Biochemist: What are we starting from, and how does it sit?

Structural biologist: A 69-residue helical minibinder against the flagellar biosynthesis repressor FlbT from Hyphomicrobiales. It has no convincing placement on the target. Nothing here is measured: every structure and every effect on binding comes from a model.

Biochemist: The target sequence is MNISLRRGERIFINGAVLRVDRKVCLELLNDVTFLLESHVMQAESATTPLKRLYFVIQTMLMSPNDCETALQLCREMFVSLGGSAHDRRIMDGLRTAVQNIEDKKMFEALKTVRGLFPIEAELIAVNAEGAREVA

The starting binder, our first reference, is MKPKTKEFHKAIINYALYALTGSKKALKAFKKHADKIKDKEQKELAEELAKRSENGEDVIAELSHILYH

Co-folded model of the target and the binder:
């Protein structure tokens, strides 16, 4: 697997945090768990239901040996979100992310949930415009 | 900057989960890991943040800074 890092960008890999001083391409020669800095959700940015789900999954990736609390919370959140989702793209993405979690593919789960963020933002914007028109 | 201990990092993660979601299990996990913190400064900071949050202060930005800066 090839990973491109921009100058000054960090990567979190197997509990190590690396920063590069120039643009580099890394080739991972075996399977490792990693997260790019650009994909790290800050707690203060987790302002929507799907961003909060992303943050929970992220903690399992970054702390895999003590993630029982996060895993249980994540499962509860999937049930709640699945019960309230009205968009097929959101529902399909949540099902894919559940499968990724069950397969212990935390990075793939994060990618799937991140792909839902534009859809969630679109739905929030539509609701905000509808509310203004009613008011 | 002093490196974060393993138990301090776990405590702060679980408190952030609690603060974002209200999970009582995350709060319990925070208390478990905070009790195990060996570094006096880090233990006091974790306990102080929890106390400030219980008193109604918004500590989310500070938790995020600790975790990812």
């Amino acid at each position: 697997m090839n990973i491109s890092l921009r100058r000054g960008e960090r990567i979190f890999i197997n509990g190590a945090v690396l920063r590069v001083d120039r643009k580099v391409c890394l080739e991972l020669l075996n399977d490792v768990t990693f997260l790019l800095e650009s994909h790290v959700m800050q707690a203060e940015s987790a302002t929507t239901p799907l961003k909060r789900l992303y943050f929970v999954i992220q903690t399992m990736l970054m702390s895999p040996n003590d993630c029982e609390t996060a895993l249980q919370l994540c499962r509860e959140m999937f049930v709640s979100l699945g019960g309230s989702a009205h968009d097929r793209r959101i529902m399909d993405g949540l099902r894919t992310a559940v499968q990724n979690i069950e397969d212990k593919k935390m990075f793939e789960a994060l990618k799937t949930v991140r792909g839902l963020f534009p859809i969630e933002a679109e739905l929030i914007a539509v609701n905000a415009e509808g509310a203004r028109e009613v008011a | 900057m002093k490196p974060k201990t393993k138990e301090f990092h776990k405590a702060i993660i679980n408190y952030a989960l609690y603060a974002l979601t209200g999970s009582k299990k995350a709060l319990k996990a925070f208390k478990k890991h905070a009790d195990k913190i060996k570094d006096k400064e880090q233990k006091e900071l974790a306990e102080e943040l929890a106390k400030r949050s219980e008193n109604g202060e918004d500590v989310i930005a500070e938790l995020s800074h600790i975790l990812y800066h």

What affinity change is expected for S64K, in the binder's fourth helix?

Structural biologist: A predicted decrease. Neither version docks convincingly, so no contacts explain it. We keep serine.

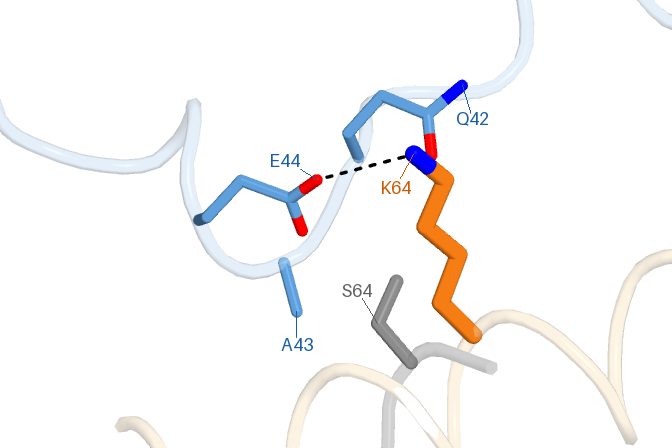
S64K near target Q42, A43 and E44, with the old side chain gray, the new one orange and target residues blue. These views use one predicted model apiece and draw its polar contacts as dashes; a bond that most other predictions lack is treated as absent in the text.

Biochemist: Does A61S, in the same helix, make the binder stick better?

Structural biologist: No, predicted binding stays roughly where it was. The serine only grazes target E44, apparently too little to matter. Alanine stays.

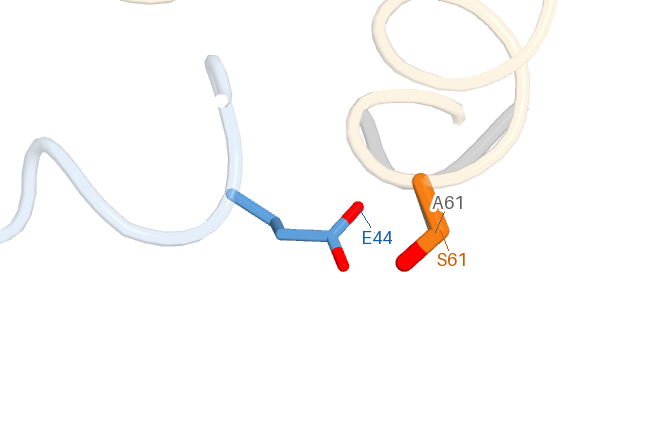
A61S beside target E44.

Biochemist: How does H69Y, at the binder's tip, change affinity?

Structural biologist: The model suggests it leaves it about unchanged. The placement is uncertain with either ring, and the reference stands.

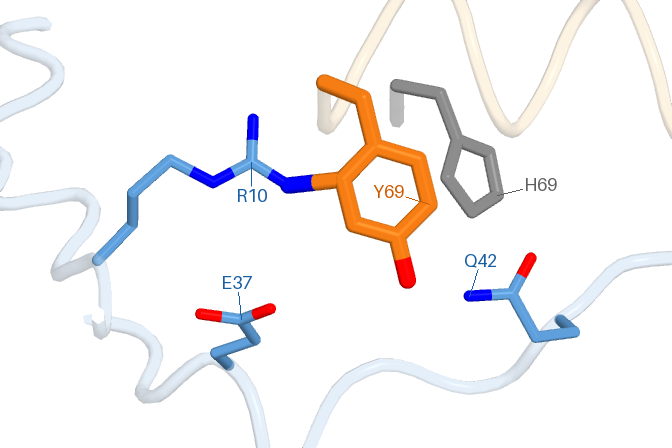
H69Y near target R10, E37 and Q42.

Biochemist: Evaluate L20V, in the first helix.

Structural biologist: Predicted affinity increases. Where the leucine version had no reliable pose, valine nestles against target A43, R52 and F55. Its shorter side chain may let the helix settle onto that surface. This becomes the reference.

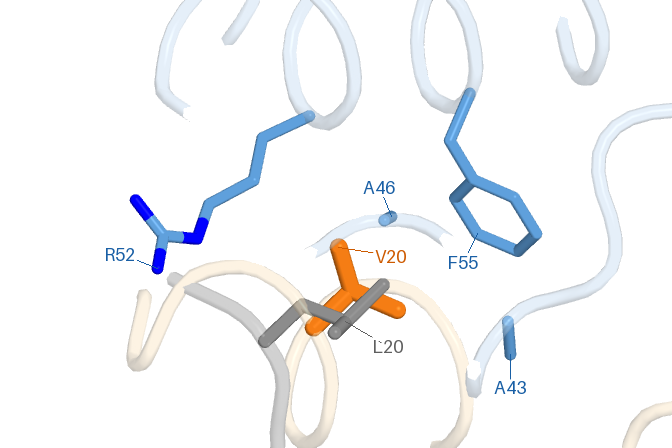
L20V among target A43, A46, R52 and F55.

Biochemist: Is V20A tolerated without loss of affinity?

Structural biologist: No, the model expects a loss. Alanine keeps target A43 and F55 but no longer reaches R52. Binder I13 and N14 gain contacts, but binder T21, K25 and S64 lose their packing against target L73, Q72 and Q42, respectively. Alanine seems too small, so valine stays.

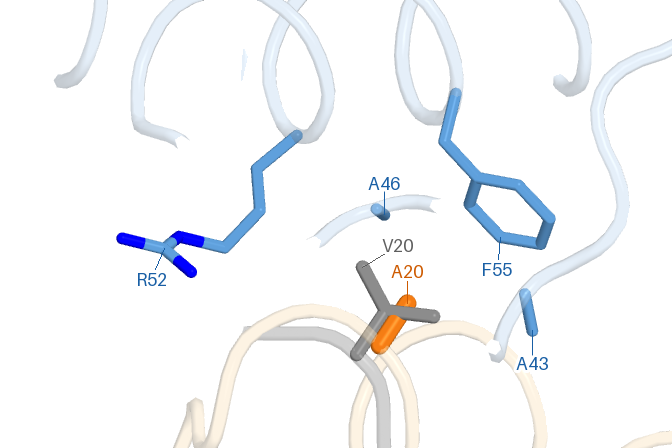
V20A among target A43, A46, R52 and F55.

Biochemist: What is the expected change for L17F, a turn earlier?

Structural biologist: A decrease in predicted affinity. Leucine lies among target F55, V56, T59, A70 and L73, and with phenylalanine the pose becomes uncertain. A rigid ring probably cannot fit that largely hydrophobic patch. We keep leucine.

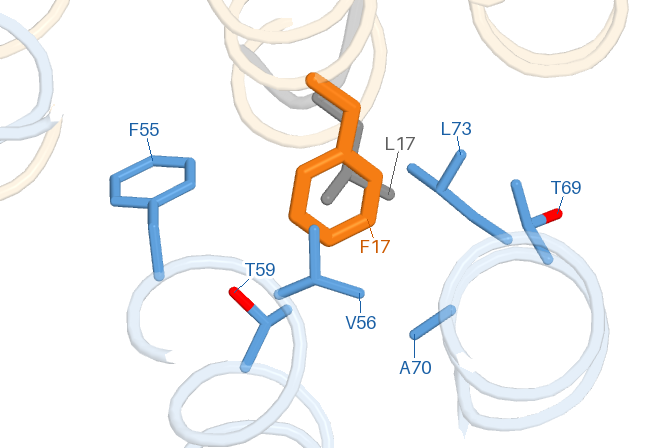
L17F among target F55, V56, T59, A70 and L73.

Biochemist: Does N14Q, also in the first helix, improve binding?

Structural biologist: No, it is predicted to make binding worse. Asparagine only brushes target T69, while the longer glutamine rests against it. But binder L17 loses target T59, so the extra reach may cost better packing nearby. Asparagine stays.

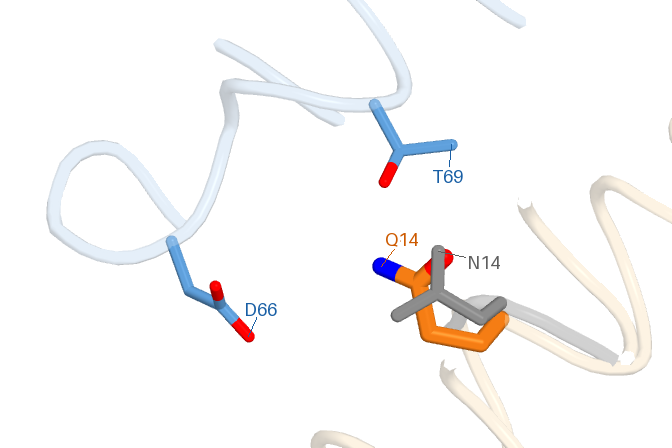
N14Q near target D66 and T69.

Biochemist: How does V20I change affinity?

Structural biologist: It probably lowers it, by the prediction. Valine's fit against target A43, R52 and F55 gives way to an unreliable pose. With leucine and isoleucine apparently too large and alanine too small, this site seems to select for size. Valine remains.

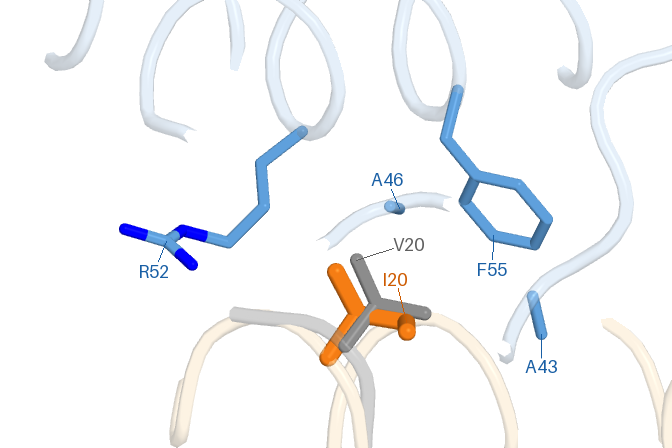
V20I among target A43, A46, R52 and F55.

Biochemist: Evaluate I13F, further back along that helix.

Structural biologist: Computed affinity decreases. Isoleucine makes only light contact with target T59 and S63, yet phenylalanine leaves no convincing pose. Light contact need not mean room for a ring. We discard the swap.

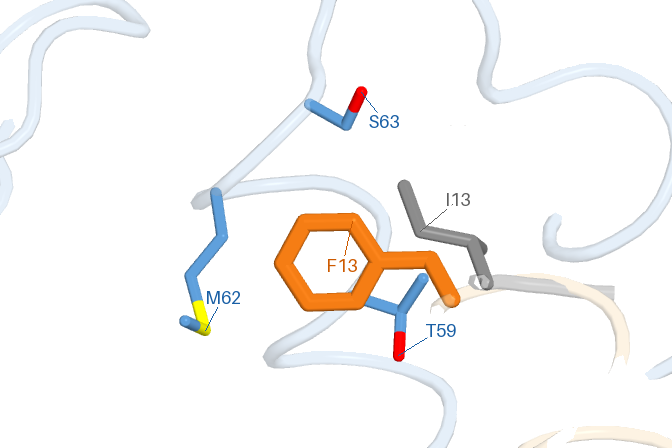
I13F near target T59, M62 and S63.

Biochemist: Is I13Y tolerated?

Structural biologist: No, the predicted loss is large. Again, isoleucine's light touch on target T59 and S63 gives way to an uncertain placement. Both rings may crowd the site, and tyrosine's hydroxyl adds length and needs a partner. Isoleucine stays.

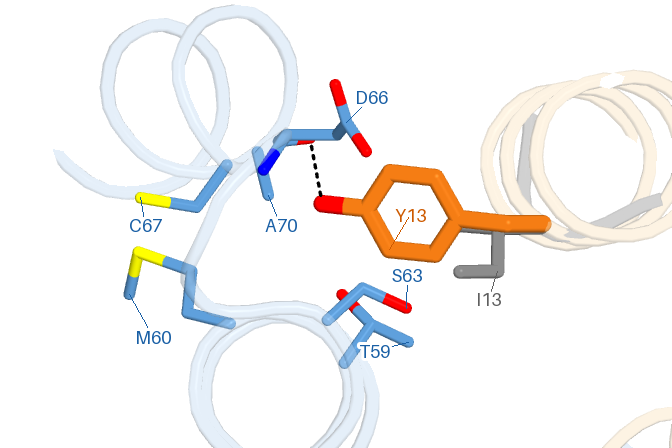
I13Y near target T59, S63, D66 and A70.

Biochemist: What change is expected for Y68F, at the end of the fourth helix?

Structural biologist: A large increase in predicted affinity. Tyrosine lies against target V40, F55 and M62 and hydrogen-bonds to Q58. Phenylalanine gives up that bond, keeps the packing, and adds target F12 and Q42, plus a backbone hydrogen bond to target R10. Binder I13 now presses on target T59, and binder L67 on target M62. Removing the hydroxyl plausibly lets the ring seat better in a greasy pocket. This is the new reference.

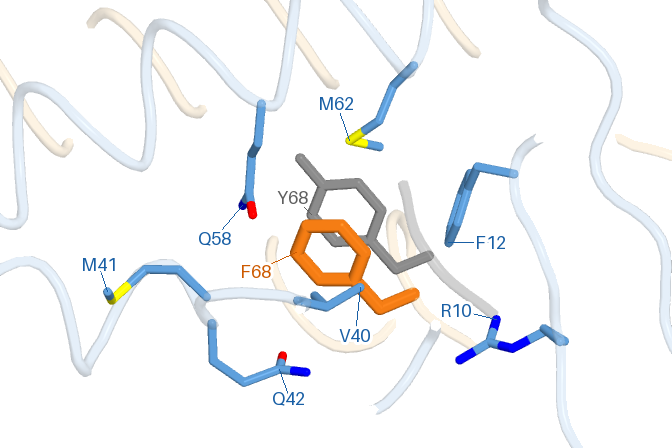
Y68F among target R10, F12, V40, Q42, Q58 and M62.

Biochemist: Does L67N, next door, make it stick better?

Structural biologist: No, modelled binding gets worse. Leucine covers target M62, whereas asparagine just skims target S63, and the pose shifts. Some new contacts form, but binder I13 loses target T59, and binder I60 trades target A43 and E44 for F55. The nonpolar leucine appears to steady the arrangement, so it stays.

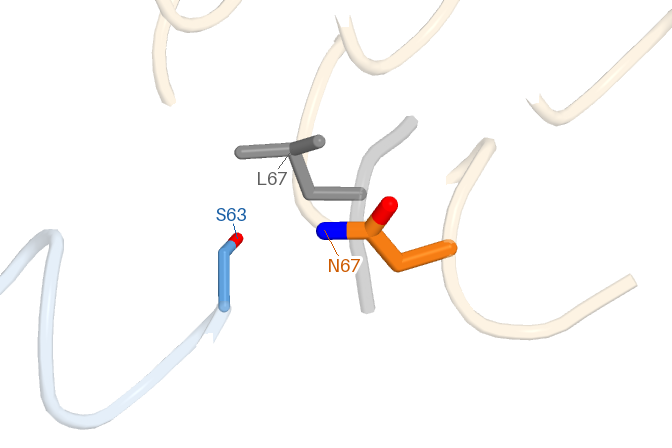
L67N near target S63, with the old binder laid onto the new pose.

Biochemist: How does A26Q, in the second helix, change affinity?

Structural biologist: The prediction is that it lowers it. Alanine scarcely meets target T69. Glutamine reaches target L73, and binder H9 gains a hydrogen bond to target S63. However, binder K25, L67 and F68 lose target Q72, M62 and F12, respectively, which may outweigh the gains. We keep alanine.

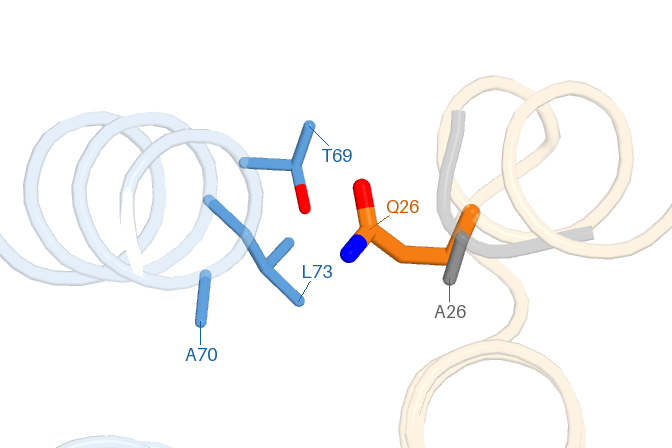
A26Q near target T69, A70 and L73.

Biochemist: Evaluate A26M.

Structural biologist: No discernible effect on predicted affinity. Methionine lies against both target T69 and L73, but binder L17, L67 and F68 lose target A70, M62 and F12, respectively. Either long side chain seems to trade distant contacts for local ones, with the nonpolar one breaking even. The reference is unchanged.

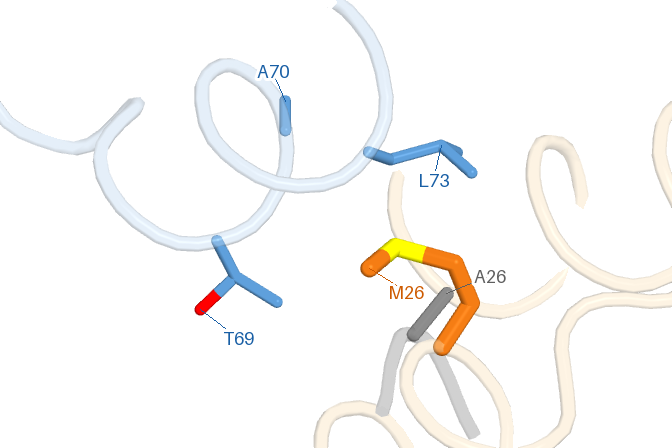
A26M near target T69, A70 and L73.

Biochemist: Is F68D tolerated without loss of affinity?

Structural biologist: No, predicted affinity falls sharply. Aspartate forms a salt bridge with target R10, but the ring's packing against target F12, V40, Q42, F55 and M62 disappears, and binder L67 loses M62 too. One charge pair seems a poor substitute for a filled hydrophobic pocket. Phenylalanine stays.

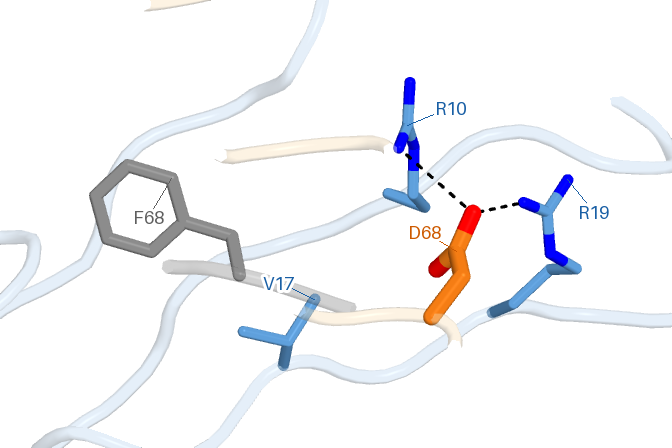
F68D near target R10, V17 and R19, with the old binder laid onto the new pose.

Biochemist: What change is expected for K25L together with H33K, both in the second helix?

Structural biologist: A predicted increase. At binder position 25, lysine rests on target Q72, and leucine keeps that contact while adding T69. At 33, histidine hardly reaches target D66, while the longer, positively charged lysine forms a salt bridge with it. Either could help, but they arrive together, so neither can take the credit alone. Both carry forward.

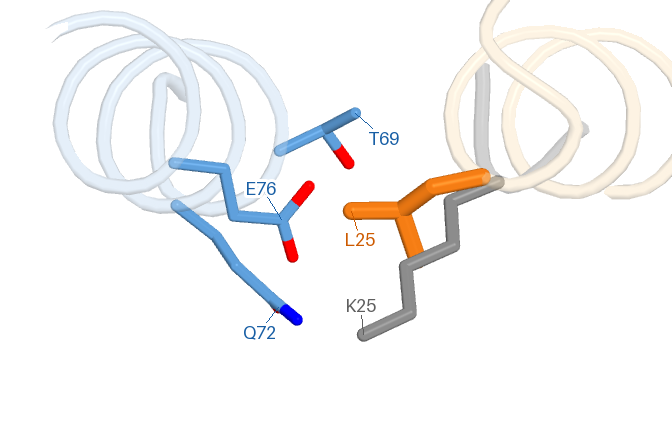
K25L near target T69, Q72 and E76.

Biochemist: Which design comes out best overall?

Structural biologist: That one, carrying L20V, K25L, H33K and Y68F. It has a confidently modelled interface and is predicted to bind far better than the start.

Its sequence is MKPKTKEFHKAIINYALYAVTGSKLALKAFKKKADKIKDKEQKELAEELAKRSENGEDVIAELSHILFH

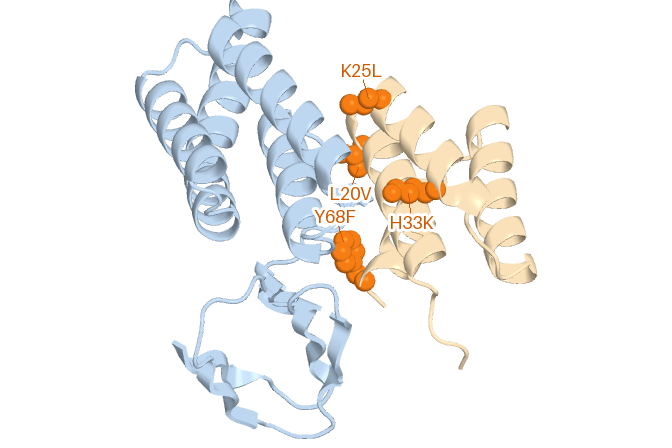
The whole final complex, with the target pale blue, the binder pale orange and side chains that differ from the start as orange spheres.

Biochemist: So what does this target want from a binder?

Structural biologist: The predictions favor closely sized hydrophobic side chains around target F55, T59 and M62. On the binder's first helix, that means isoleucine at 13, leucine at 17 and valine at 20. On its fourth, it means phenylalanine at 68 in the pocket lined by target F12, V40, F55 and M62, with leucine at 67 covering M62.

Around that core, the best model has binder L25 against target T69 and Q72, binder K10 and K33 pairing with target D66, and binder S64 hydrogen-bonding to target Q42, E44 and the backbone of A43.

The predictions argue against aromatic rings at binder 13 or 17, larger or smaller replacements for valine at 20, glutamine at 14 or 26, and lysine at 64. They also disfavor the polar options tried at 67 and 68, even when these offer a hydrogen bond or salt bridge.